# Fitting a minibinder to a bacterial S4 domain

A tryptophan on a short helix marked the binding site on this target, a bacterial RNA-binding S4 domain-containing protein. Around it lay isoleucines, lysines, an arginine and a pair of glycines. All structures and outcomes here were computed, so every verdict on binding is a model's prediction rather than a measurement.

Target sequence: MTELKEIFINTETINLDQFLKWSGIFSTGGEAKIAITEGNVKVNGEIETKRSRKLKVSDMVEVNGNRLLVNRR

Starting binder, 79 residues: SDEALLASLSDYLYRVAYDLVEKTDISDDDLKDVAQDLGVAFVKNRLGVPELGFEMFDAVYQVVNRVVEDIAEERRRNQ

In silico complex, binder last:
């Protein structure tokens, strides 16, 4: 089991690519796109390849050995 | 004001994006990522902050999407 991190957003939903960039997991904008399109990102346990996938509170994103929980302030 | 800042960002991103599509074979997806990096840096510099809060980060993301969508639409019409 890898590290779990809560990532807080202020909107009802957030696009997957925006979320990954906001989370700080990647250093450049292109890294998030590549991870998504190459099938290295899971949302709620299933591979997601659409960068525009909408995430909501309680969705779990897994990438690079990290589990990122979407939460809202 | 945040409105004036985001208007300046929009003007900047249109100029940079048109320049990139004129001079390179950049895809719309790659343009989006480059524009996002440049947009975040632009706003950080104007505000004098090392990192953006969520609301400004989201605002930049939305401006980038609008600019890139406009350019993508224009590219489709000109094929």
């Amino acid at each position: 089991m890898t590290e779990l991190k809560e990532i807080f957003i202020n909107t009802e939903t957030i696009n997957l690519d925006q979320f990954l960039k906001w989370s700080g997991i990647f250093s450049t904008g292109g890294e998030a796109k590549i991870a998504i399109t190459e099938g290295n990102v899971k949302v709620n346990g299933e591979i997601e390849t659409k960068r525009s996938r909408k995430l909501k509170v309680s969705d779990m994103v897994e990438v690079n050995g990290n589990r990122l929980l979407v939460n809202r302030r | 004001s945040d409105e004036a800042l985001l208007a300046s960002l929009s003007d900047y991103l249109y100029r940079v994006a048109y320049d990139l599509v004129e001079k390179t074979d950049i895809s719309d997806d790659d343009l989006k990522d480059v524009a996002q990096d440049l947009g975040v840096a632009f706003v950080k510099n104007r505000l004098g902050v090392p990192e953006l809060g969520f609301e400004m980060f989201d605002a930049v993301y939305q401006v980038v999407n609008r600019v890139v969508e406009d350019i993508a639409e224009e590219r489709r019409r000109n094929q």

The binder's second helix faced the target's G29, G30, K33 and R51, while its third lay across I14, Q18 and W22. Each trial changed the parent, meaning the best design up to that point.

## Trial 1

The binder underwent D33->R and F54->E. D33, in helix 2, had formed salt bridges with the target's K21 and R51; F54, in helix 3, had packed against target I9, N10, T11, I14 and W22. The variant came out far behind in the prediction, with no reliable binding arrangement. Either placing arginine among positive charges or burying glutamate could have been responsible.

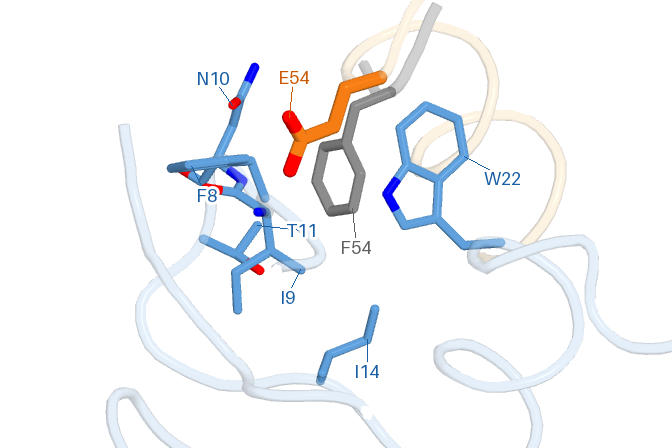
Binder F54->E laid onto the parent's pose near target I9, I14 and W22, with the old side chain gray, the new one orange and target residues blue. Only one of the repeated predictions is pictured each time, with dashes for its possible hydrogen bonds; the text counts only contacts that most of the models share.

## Trial 2

K32->L replaced a helix 2 lysine that paired with the target's D17 but also pressed against its positively charged R51. This design was superior by the score and became the parent. Leucine still packed against R51, and binder Q36 gained a hydrogen bond to target D17. Relief of repulsion probably outweighed the lost salt bridge.

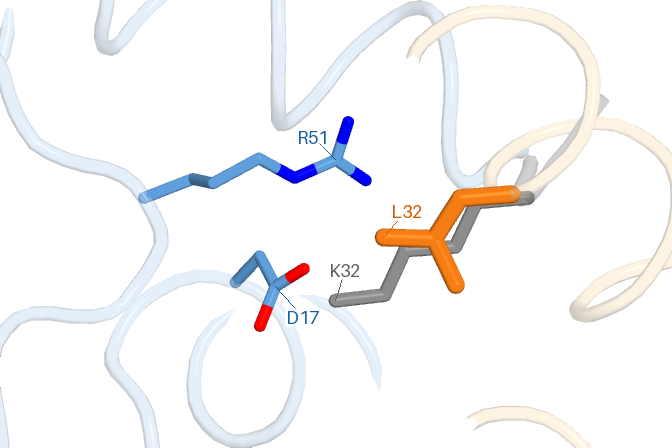
Binder K32->L beside target D17 and R51.

## Trial 3

In helix 2, Q36->M removed an amide that hydrogen-bonded to the target's D17 and R51. The variant came out behind in the prediction. Methionine rested against target K21 instead, apparently a poor exchange for polar bonds to charged neighbours.

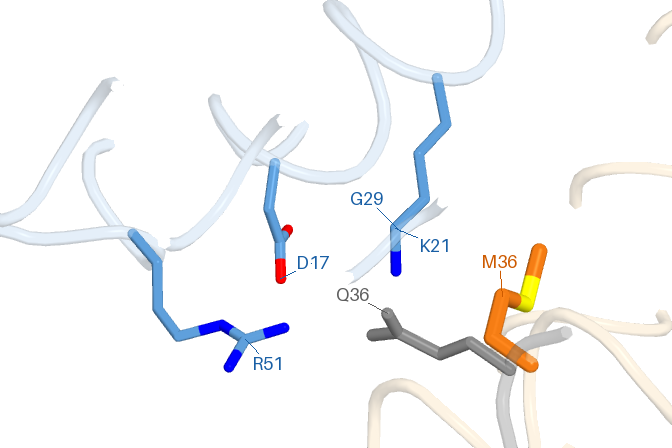
Binder Q36->M among target D17, K21 and R51.

## Trial 4

F57->Y added a hydroxyl to the helix 3 ring lying against the target's Q18, K21 and W22. By the score, the result was far inferior. Tyrosine kept Q18 and W22 but lost K21, suggesting that this spot closely fitted the original ring.

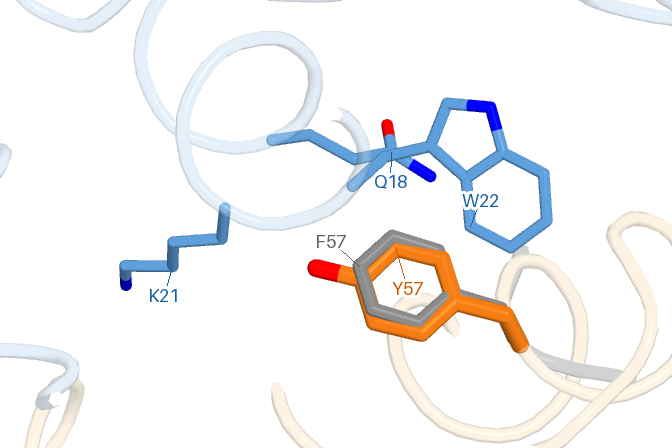
Binder F57->Y with target Q18, K21 and W22.

## Trial 5

F57->L and Y61->A replaced aromatic residues on successive turns of helix 3, both touching the target's Q18. The pair came out far behind in the prediction, and no dependable pose emerged. Lost packing surface was a plausible cause, though the changes' effects could not be separated.

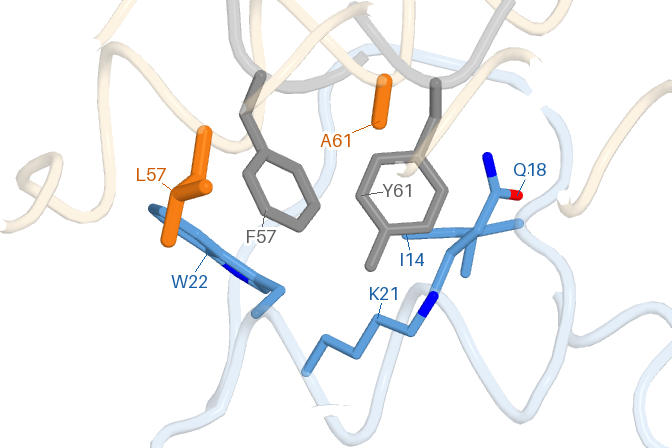
Binder F57->L and Y61->A near target Q18, K21 and W22.

## Trial 6

F57->H put a smaller, polar ring where phenylalanine had met the target's Q18, K21 and W22. It proved far inferior by the score, and its placement was uncertain. As with tyrosine, aromatic character alone seemed insufficient.

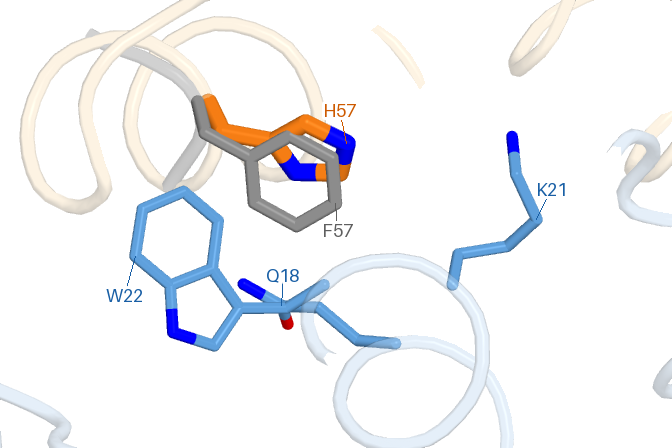
Binder F57->H laid onto the parent's pose beside target Q18, K21 and W22.

## Trial 7

D33->E lengthened the binder acid that bridged to the target's K33 and R51, while F54->Y altered the ring against target I9, I14 and W22. In the prediction, this combination came out behind. Glutamate bonded to the target's G30 backbone and kept K33 but lost R51; tyrosine retained its packing and bonded to target T11. Losing the arginine may have mattered, but neither change was tested alone.

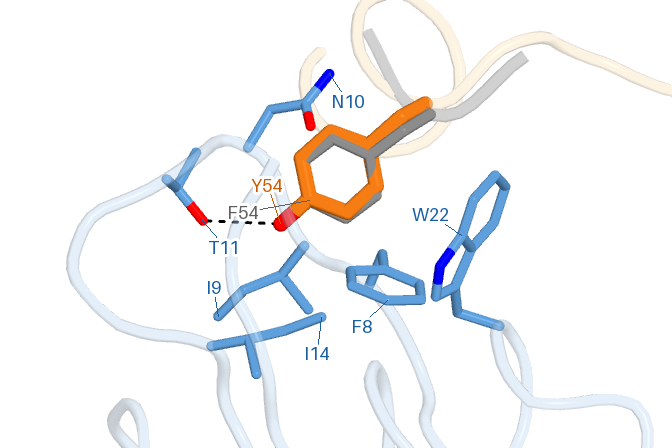
Binder F54->Y near target I9, T11, I14 and W22.

## Trial 8

L32->F enlarged the binder side chain resting on the target's R51. The score rated it far inferior. Phenylalanine only grazed target D17, K21 and R51, and binder Q36 lost its bond to D17. The rigid ring probably fitted less well than leucine.

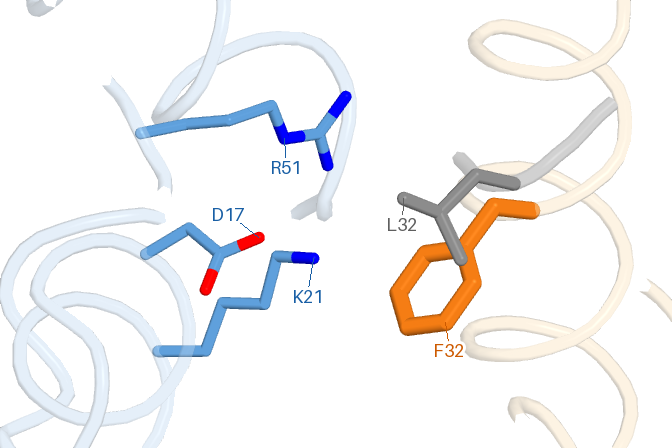
Binder L32->F near target D17, K21 and R51.

## Trial 9

F54->N substituted a small amide for the binder ring covering the target's I9, I14 and W22. The design came out far behind in the prediction, without a convincing pose. This lone change suggested that the patch needed a large hydrophobic partner.

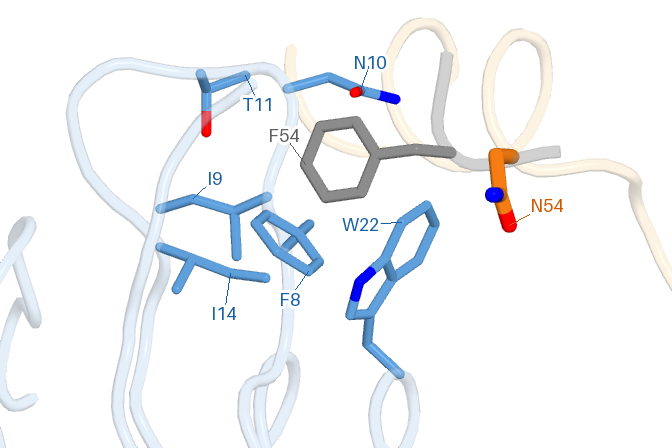
Binder F54->N facing target I9, I14 and W22.

## Trial 10

D37->S shortened a helix 2 residue that bridged to the target's K21, packed on T28 and hydrogen-bonded to the G29 backbone. The variant was far inferior by the score and could not be placed reliably. Serine presumably lacked the charge and reach to serve both lysine and backbone.

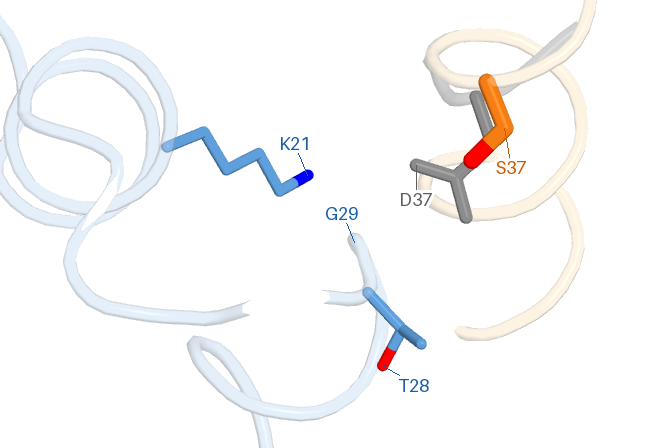
Binder D37->S near target K21, T28 and G29.

## Trial 11

D37->E lengthened that same binder acid, and G53->S added a side chain at a loop position grazing the target's W22. Together they came out far behind in the prediction. Glutamate lost target K21 and T28 and merely brushed G29, while serine still grazed W22. Aspartate's exact length probably mattered, although the loop change may have contributed.

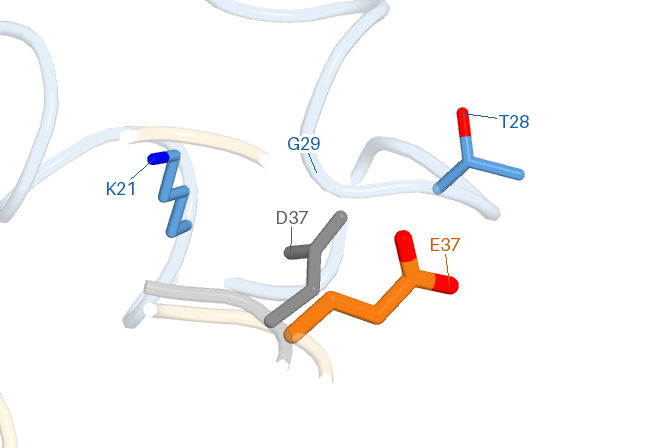
Binder D37->E near target K21, T28 and G29.

## Trial 12

E55->P and F57->M both altered helix 3, where glutamate had hydrogen-bonded to the target's N10 and phenylalanine had packed against target Q18, K21 and W22. Far inferior by the score, the variant had no trustworthy pose. Proline could have distorted the helix, or methionine failed to replace the flat ring.

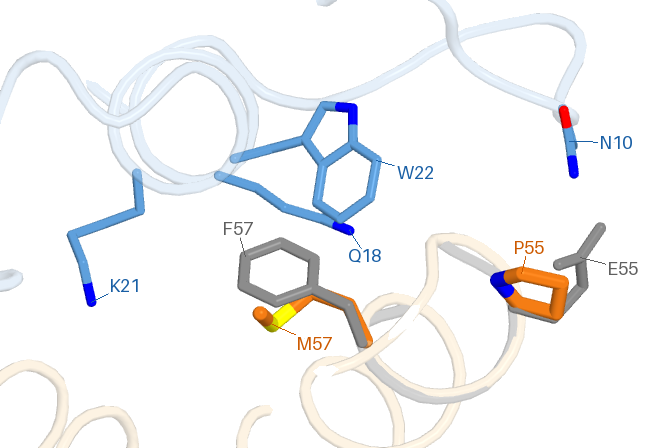
Binder F57->M and E55->P laid onto the parent's pose near target N10, Q18, K21 and W22.

## Trial 13

L32->F, beside the target's R51, was combined with D58->K, which replaced a helix 3 acid hydrogen-bonded to target Q18. The pair came out far behind in the prediction, with its position unresolved. Since L32->F had fared badly alone, little could be inferred about the lysine.

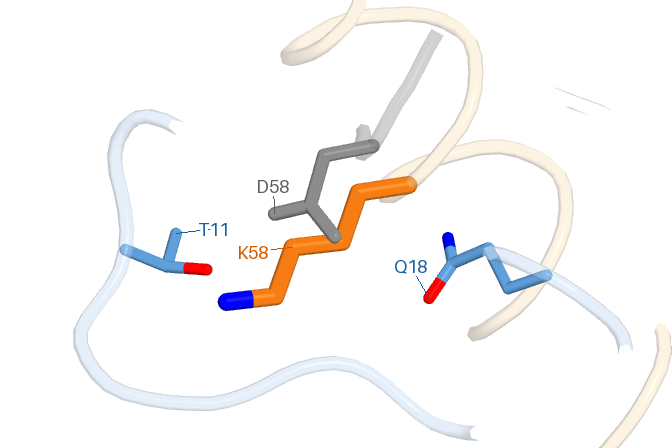
Binder D58->K near target T11 and Q18.

## Trial 14

V40->E introduced an acid at a helix 2 position with no consistent target contact. It came out ahead in the prediction and became the parent. Glutamate formed a salt bridge with the target's K21, and binder Y61 gained hydrogen bonds to target N15 and D17. The longer, charged side chain probably helped by reaching a lysine that valine could not use.

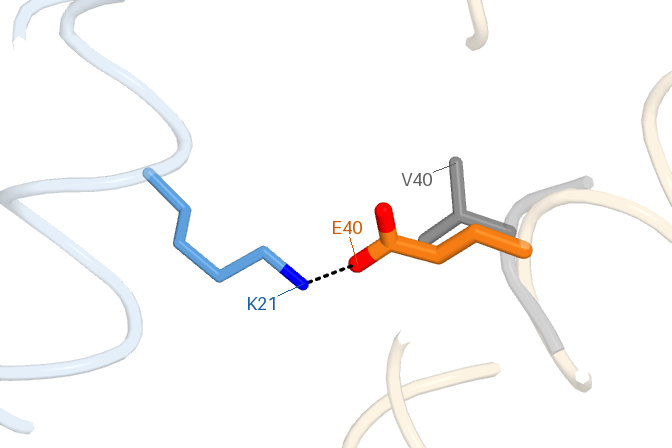
Binder V40->E beside target K21.

## Trial 15

D33->L removed the binder's salt bridges to the target's K33 and R51, and F57->H replaced its ring against target W22. By the score this design was far inferior, and no credible pose was found. Histidine had already done poorly alone, leaving leucine's effect unknown.

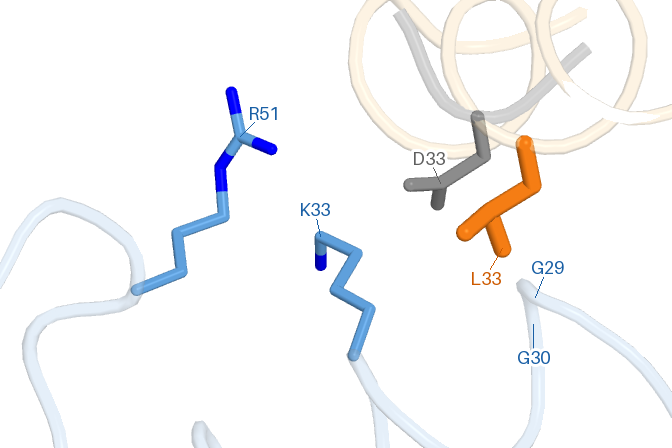
Binder D33->L near target G29, G30, K33 and R51.

## Trial 16

D33->Y and F54->Y placed tyrosines at binder positions touching the target's G29 and G30, and its I14 and W22, respectively. The variant came out far behind in the prediction. Binder Y33 bonded to target D17 but gave up the salt bridges to K33 and R51, while Y54 again bonded to target T11. Bulk against the glycines may have hurt, though the changes were not separated.

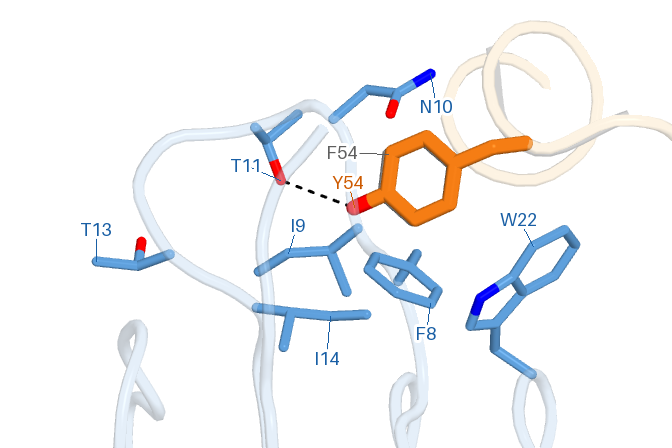
Binder F54->Y with target I9, T11, I14 and W22.

## Trial 17

S8->D changed a helix 1 residue without lasting target contacts, and D33->S shrank the binder acid bridging to the target's K33 and R51. The result was superior by the score, and both changes were kept. Serine hydrogen-bonded to the target's G29 backbone and R51, and binder D29 gained packing against R51; binder D8 made no steady contact. A small polar group may have suited this spot, but the credit could not be assigned to serine alone.

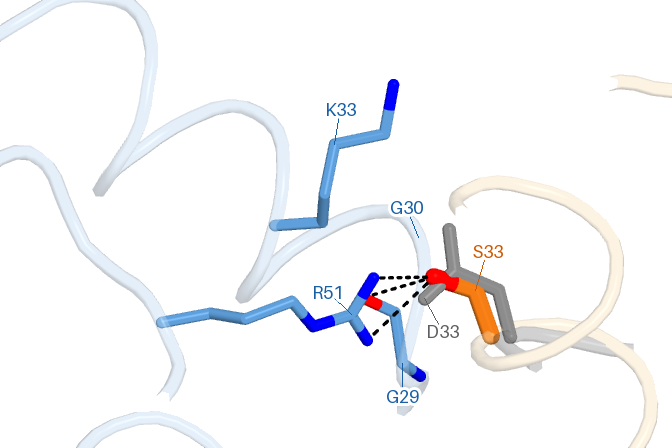
Binder D33->S among target G29, G30, K33 and R51.

## What the target wanted

The best design carried S8->D, K32->L, D33->S and V40->E. It came out far ahead of the starting binder in the prediction, with a confidently modelled interface.

Final binder: SDEALLADLSDYLYRVAYDLVEKTDISDDDLLSVAQDLGEAFVKNRLGVPELGFEMFDAVYQVVNRVVEDIAEERRRNQ

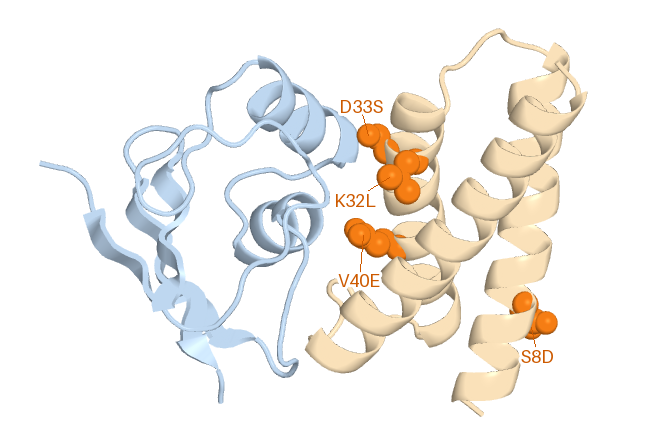
The final complex, with the target pale blue, the binder pale orange and side chains differing from the start as orange spheres.

On helix 3, the predictions favored phenylalanine at binder position 54, over the target's I9, I14 and W22, and at 57, against its Q18, K21 and W22. Binder E55, D58 and Y61 bordered these rings with hydrogen bonds to target N10, Q18, N15 and D17, though none was changed alone.

On helix 2, they favored acids facing positive charges: binder D37 and E40 at the target's K21, with D37 also bonding to its G29 backbone, while the untested D29 and D30 paired with target K33. Leucine suited binder position 32 beside target R51, and glutamine suited 36 beside target D17. Small, polar serine fitted at 33, on less direct evidence.

The predictions argued against lysine or a bulky ring at binder position 32, methionine at 36, a small polar residue at 54, any of the tested replacements for F57, and altering the reach or charge of D37.